The surface covered by this nanobody on the arsenate reductase of Bergeyella zoohelcum comprised the enzyme's C-terminal helix, the end of an earlier helix with the loop that follows it, and a neighbouring strand and the N-terminus. It offered a patch of hydrophobic side chains bordered by polar groups. All structures and binding outcomes described here came from computational prediction, and none was measured.

Target sequence: MLRIYHNNRCSKSRAAKEALTLCNMPFETVEYLNTPLTAEQIKTLFRKMNGVTVRDLCREKLSETATDEEIFQFLAENPKALQRPIVEYGDKAIIGRPTELVEDFLKQISNE

Starting nanobody: EVQLVESGGGLVQAGGSLRLSCVASGIDSKLNFMAWYRQPPGNERDWVATIFRDLTKYADSVKGRFTVSRDNAKNTLYLQMNSLEPEDTATYYCWDFFNKIWGQGTLVTVSS

Residues are numbered sequentially along each chain, without an antibody numbering scheme. In the starting model, the binder's N32 and F33 in CDR1 met the target's S110 and its C23/M25 pair, respectively. CDR2 spread from the target's N24–P26 loop across Y89 to the C-terminal helix, while the binder's F97 and F98 in CDR3 rested against one helix each. Every mutant carried a single swap and was compared with the current lead, initially the starting nanobody.

Swapping F to L at position 33, in CDR1, gave a mutant that was inferior by the score. The phenylalanine had lain against the target's C23 and M25, whereas leucine reached only M25. A new hydrogen bond from the binder's R53 to the target's Y89 did not compensate, suggesting that the ring's coverage of both sulfur-containing residues mattered.

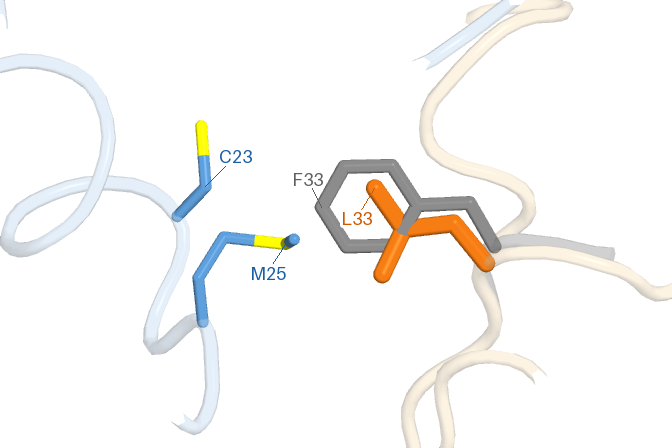
F to L at position 33 beside target C23 and M25, with the old side chain in gray, the new one in orange and target residues in blue. The close-ups each come from a single predicted structure, whose polar contacts are dashed; the text follows the consensus of the predictions, so the two can differ.

The swap of F to I at position 33 was also inferior by the score. The mutant could not be placed reliably on the target, so its contacts were unknown. Isoleucine is hydrophobic, but it branches near the backbone and may have been unable to imitate a flat ring lying across C23 and M25.

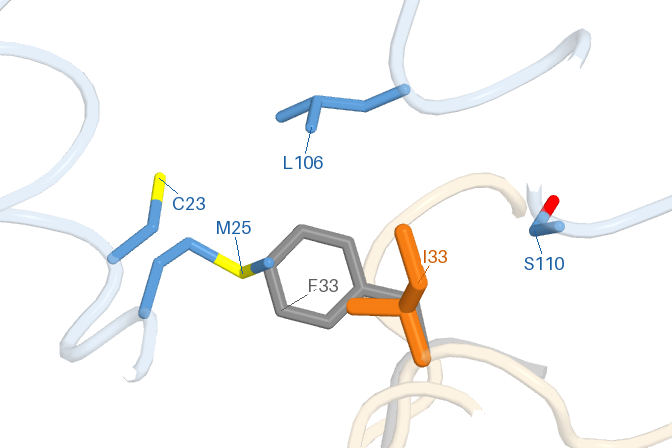
F to I at position 33, with target C23, M25, L106 and S110.

With F to V at position 33, the result was inferior by the score as well. Again no dependable binding arrangement emerged. Valine is shorter still, and probably left much of the space beside the target's C23 and M25 unfilled.

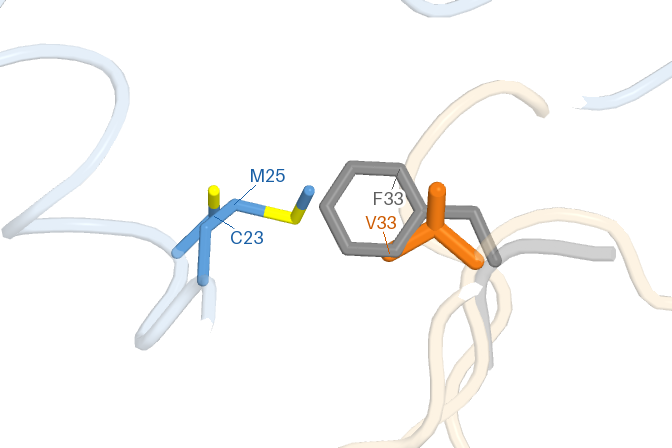
F to V at position 33, with target C23 and M25.

In CDR2, F to H at position 52 proved far inferior by the score. F52 had occupied the middle of the patch, touching the target's M25, L106, I109 and S110, and the mutant's position was left uncertain. A smaller, more polar ring was presumably a poor match for these mostly nonpolar neighbours.

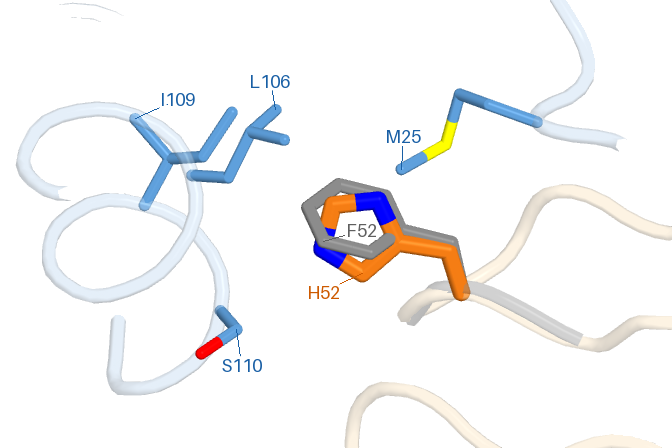
F to H at position 52, with the mutant laid onto the earlier design's pose and target M25, L106, I109 and S110 drawn.

F to L at position 52 likewise produced a mutant far inferior by the score, with no trustworthy model of the complex. Since leucine preserved the nonpolar character, the two swaps together suggested that the size and shape of phenylalanine were needed to bridge the target's M25 and C-terminal helix.

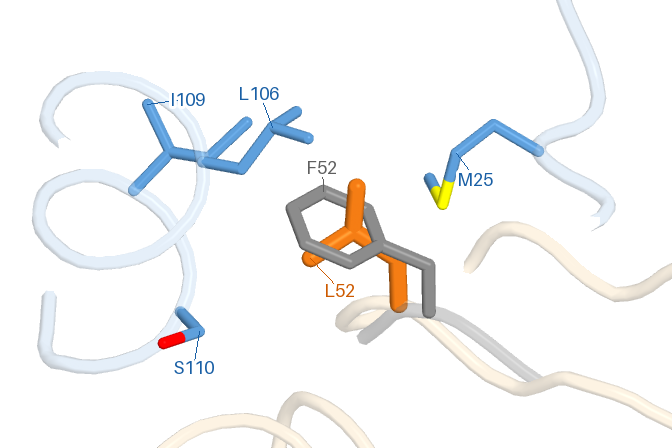
F to L at position 52, with target M25, L106, I109 and S110.

The mutant with L to T at position 55, in CDR2, was superior by the score. Leucine had contacted the target's L2, P26 and Y89, while threonine sat against M1 and P26. The binder's D54 lost its hydrogen bond to Y89, but its F52 gained contacts with both P26 and Y89. A smaller, partly polar residue may have let the loop settle so that the central ring covered more of the target. This mutant became the current lead, and T55 was carried forward.

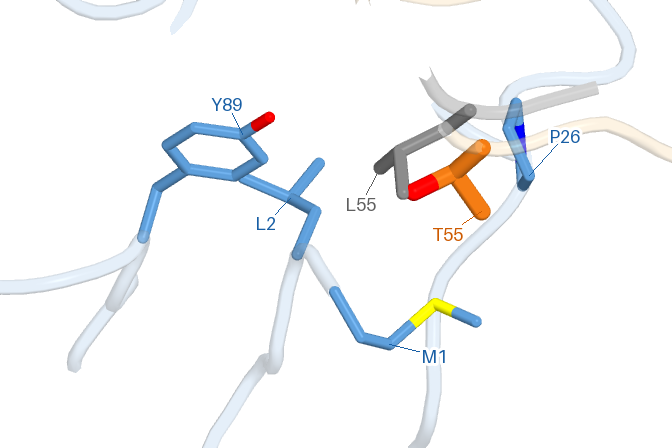
L to T at position 55, with target M1, L2, P26 and Y89.

On this background, F to N at position 33 was far inferior by the score. The ring's contacts with the target's C23 and M25 gave way to a complex that could not be modelled with confidence. A short, polar amide would be expected to offer little to this nonpolar pair.

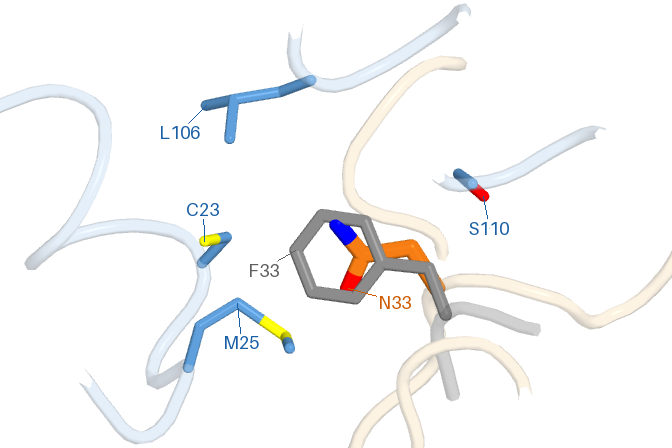
F to N at position 33, with target C23, M25, L106 and S110.

A swap of K to L at position 100, in CDR3, came out far inferior by the score. The lysine had only grazed the target's E103, yet the mutant had no reliable placement. Losing a positive charge near the glutamate may have contributed, although so slight a contact did not explain the size of the effect.

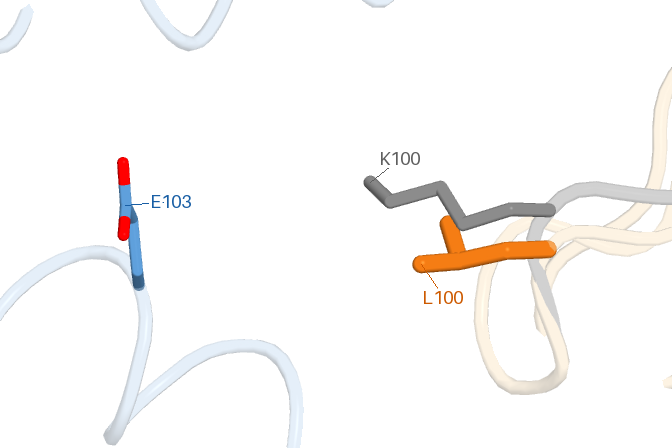
K to L at position 100, with target E103.

K to R at position 100 was far inferior by the score too, and its binding arrangement was similarly unresolved. Arginine retained the positive charge, so charge alone could not account for the preference for lysine. The marginal contact with the target's E103 left the cause open.

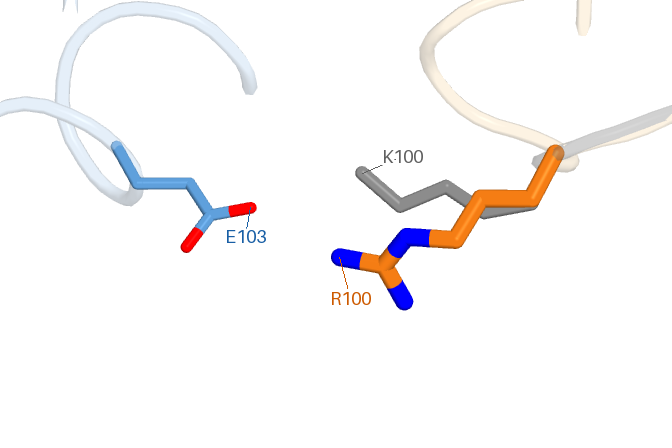
K to R at position 100, with the mutant laid onto the earlier design's pose and target E103 drawn.

Exchanging T to V at position 56, in CDR2, left the design about level by the score. Both residues merely brushed the target's P26. Elsewhere, the binder's K30 gained contact with the target's N111, and its R53 lost contact with S110. Replacing a hydroxyl with a methyl apparently mattered little at this peripheral site, and the current lead kept T56.

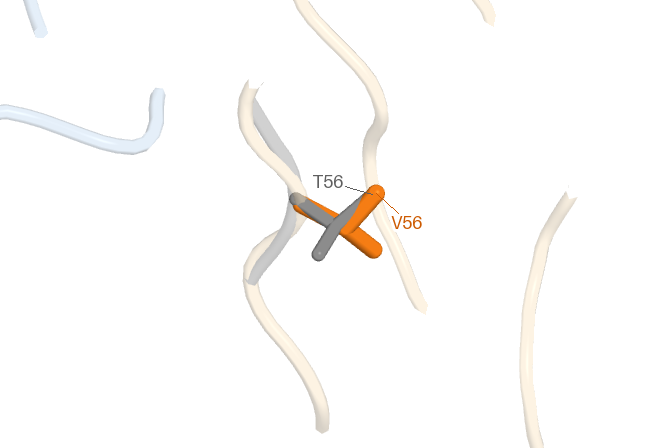
T to V at position 56, where no target residue was close enough to be drawn.

For T to I at position 55, the outcome was far inferior by the score. Isoleucine kept the contacts with the target's M1 and P26 and added Y89, but the binder's F52 no longer reached P26. Both leucine and isoleucine thus touched Y89 themselves while F52 missed P26, which suggested that a larger hydrophobic residue here interfered with the seating of the ring.

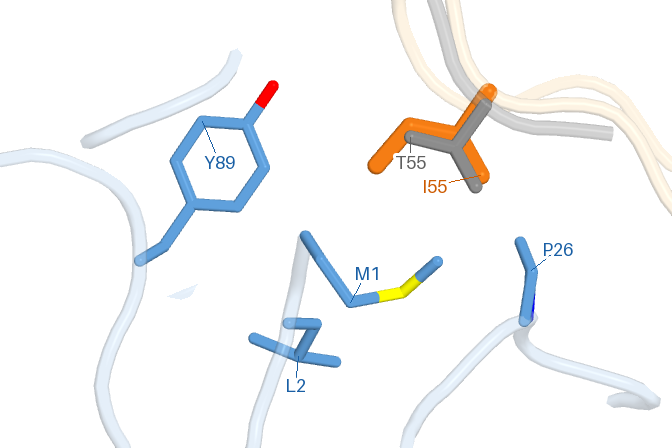
T to I at position 55, with target M1, L2, P26 and Y89.

In CDR1, K to L at position 30 gave a mutant far inferior by the score. Lysine and leucine each made only glancing contact with the target's N111, so the contacts did not explain the decline. A flexible, charged side chain may simply have suited this polar edge better.

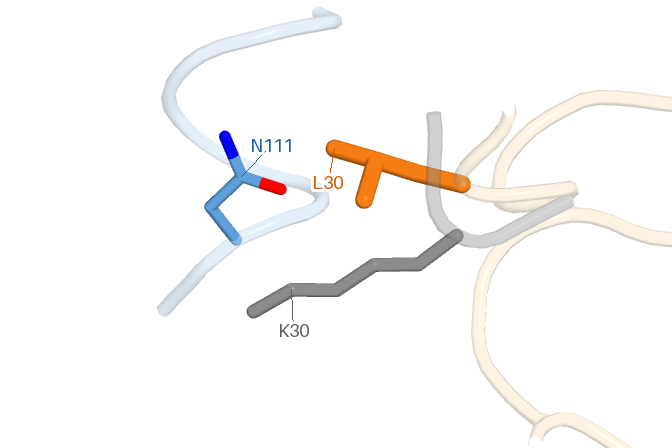
K to L at position 30, with the old binder laid onto the new pose and target N111 drawn.

The mutant carrying K to V at position 57, in CDR2, was far inferior by the score. K57 had rested on the target's P26, and without it the model gave no convincing placement. The long aliphatic stem of lysine can lie along a proline ring, which valine was probably too short to do.

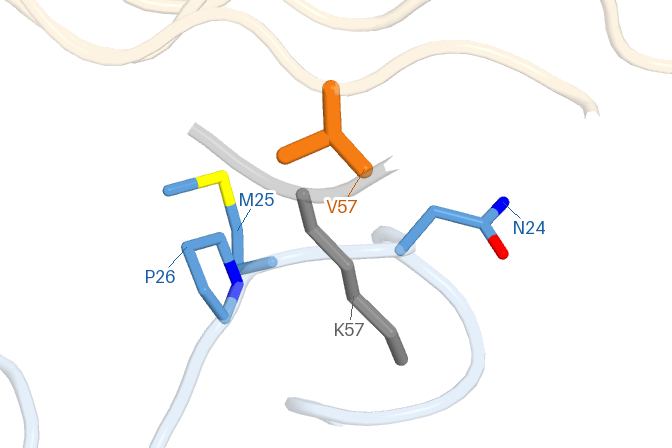
K to V at position 57, with target N24, M25 and P26.

Introducing F to D at position 33 made the design far inferior by the score. No credible complex was obtained. Aspartate both removed the ring from the target's C23 and M25 and brought a charge that would be costly to bury, in keeping with the result for asparagine.

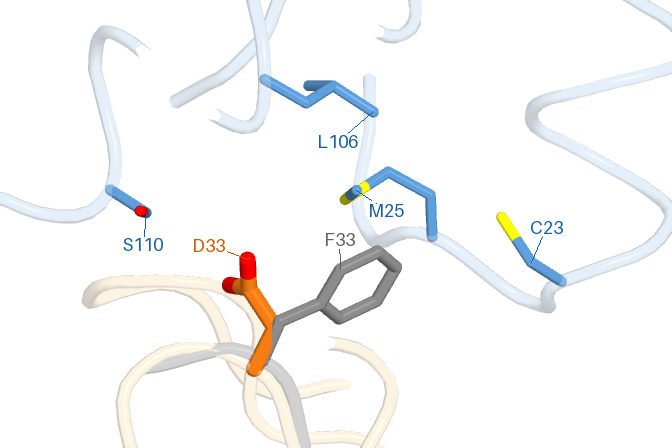
F to D at position 33, with the mutant laid onto the earlier design's pose and target C23, M25, L106 and S110 drawn.

In CDR3, F to W at position 98 was superior by the score. Phenylalanine had lain against the target's L106, K107 and S110. Tryptophan kept all three, extended to E103 and formed a hydrogen bond to S110. The binder's K30 and R53 also gained packing against the target's N111 and I109, respectively. The indole probably suited this helix because it pairs a broad face with an NH donor that phenylalanine lacks. The mutant, bearing both T55 and W98, became the current lead.

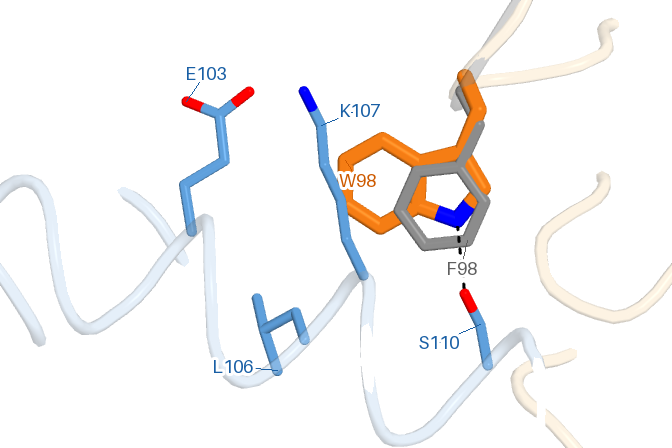
F to W at position 98, with target E103, L106, K107 and S110.

Against that design, R to H at position 53, in CDR2, was far inferior by the score. Arginine had stretched across the target's Y89, I109 and S110 and hydrogen-bonded to the backbone of I109. The mutant could not be positioned with any certainty. A short, rigid imidazole probably could not reproduce that reach to the end of the helix.

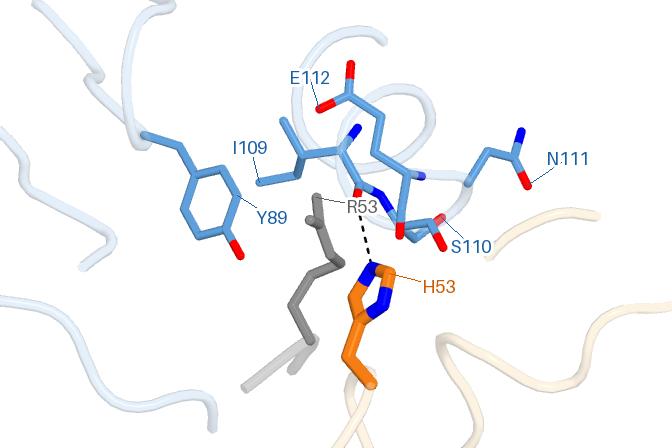
R to H at position 53, with target Y89, I109, S110, N111 and E112.

The swap of T to S at position 50, in CDR2, was far inferior by the score. Serine preserved the hydrogen bond to the backbone of the target's N24 but lost the packing against that residue, and the binder's K30 lost its packing on N111. Threonine's methyl group therefore appeared to supply a fit that the hydroxyl alone could not.

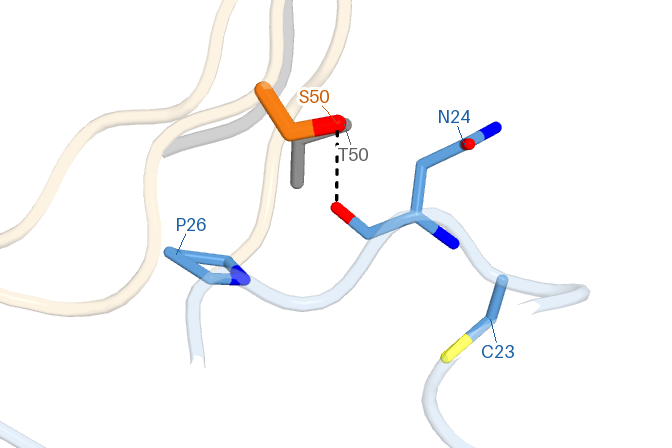
T to S at position 50, with target C23, N24 and P26.

R to A at position 53 yielded a mutant inferior by the score. Alanine still touched the target's Y89, but the contacts with I109 and S110 and the backbone hydrogen bond were gone, as was the packing of the binder's K30 on N111. The decline was milder than with histidine, perhaps because alanine only vacated space, whereas a ring also had to be accommodated.

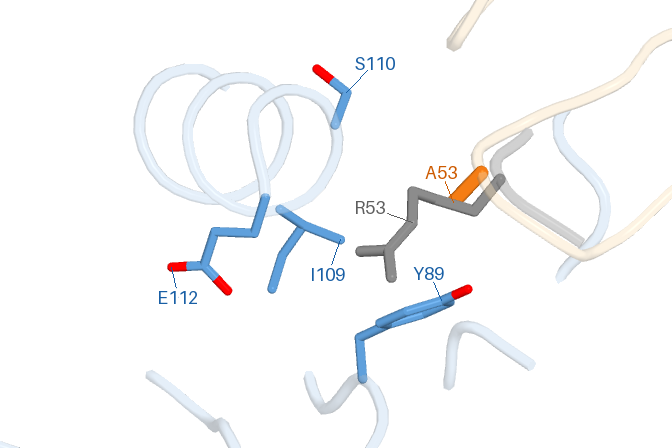
R to A at position 53, with target Y89, I109, S110 and E112.

With F to Y at position 33, the design was inferior by the score. Tyrosine held on to the target's M25 but lost C23, and a new contact between the binder's T50 and the target's P26 did not make up for it. The added hydroxyl may have displaced the ring. Taken together, the swaps here suggested a site that needed both the shape and the nonpolar character of phenylalanine.

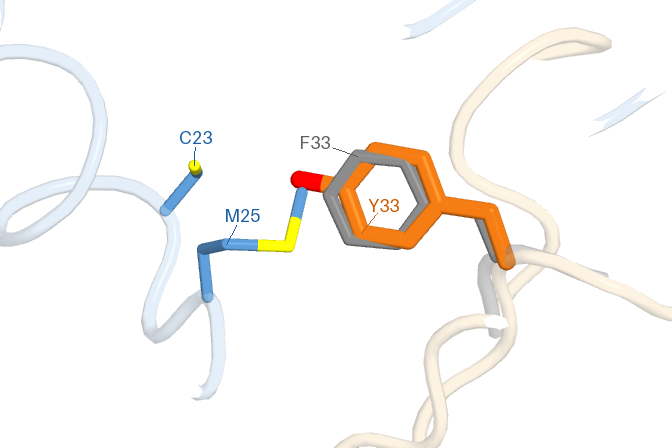
F to Y at position 33, with target C23 and M25.

The best design overall combined L to T at position 55 with F to W at position 98. It was far superior to the starting nanobody by the score, although its predicted interface carried only moderate confidence.

Final nanobody: EVQLVESGGGLVQAGGSLRLSCVASGIDSKLNFMAWYRQPPGNERDWVATIFRDTTKYADSVKGRFTVSRDNAKNTLYLQMNSLEPEDTATYYCWDFWNKIWGQGTLVTVSS

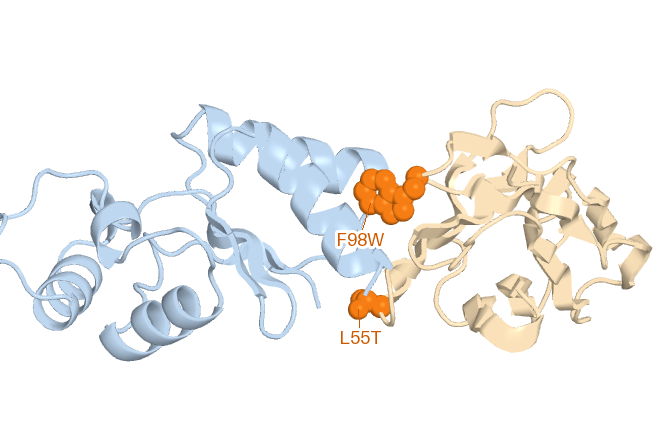
The whole final complex, with the target in pale blue, the binder in pale orange and the side chains that differ from the start as orange spheres.

For this target, the predictions favored an aromatic core in the binder: F33 over the target's C23 and M25, F52 between the M25–P26 loop, Y89 and the C-terminal helix, and W98 along that helix with a hydrogen bond to S110. Around the core, they favored a long hydrogen-bond donor, R53, reaching the backbone of the target's I109, and T50, with both its hydroxyl and its methyl, at N24. Small T55 and long K57 were preferred beside the target's P26. The binder's N32, W47 and F97 also made contacts in the model, but were never varied.

The predictions argued against aliphatic or polar replacements for F33 and F52, even tyrosine at position 33, and against larger hydrophobic residues at position 55 or shorter side chains at positions 50, 53 and 57. Position 56 tolerated valine. Lysine was favored at positions 30 and 100 although it hardly touched the target when those swaps were made, so a sparse contact was no assurance that a residue could be exchanged without harming predicted binding.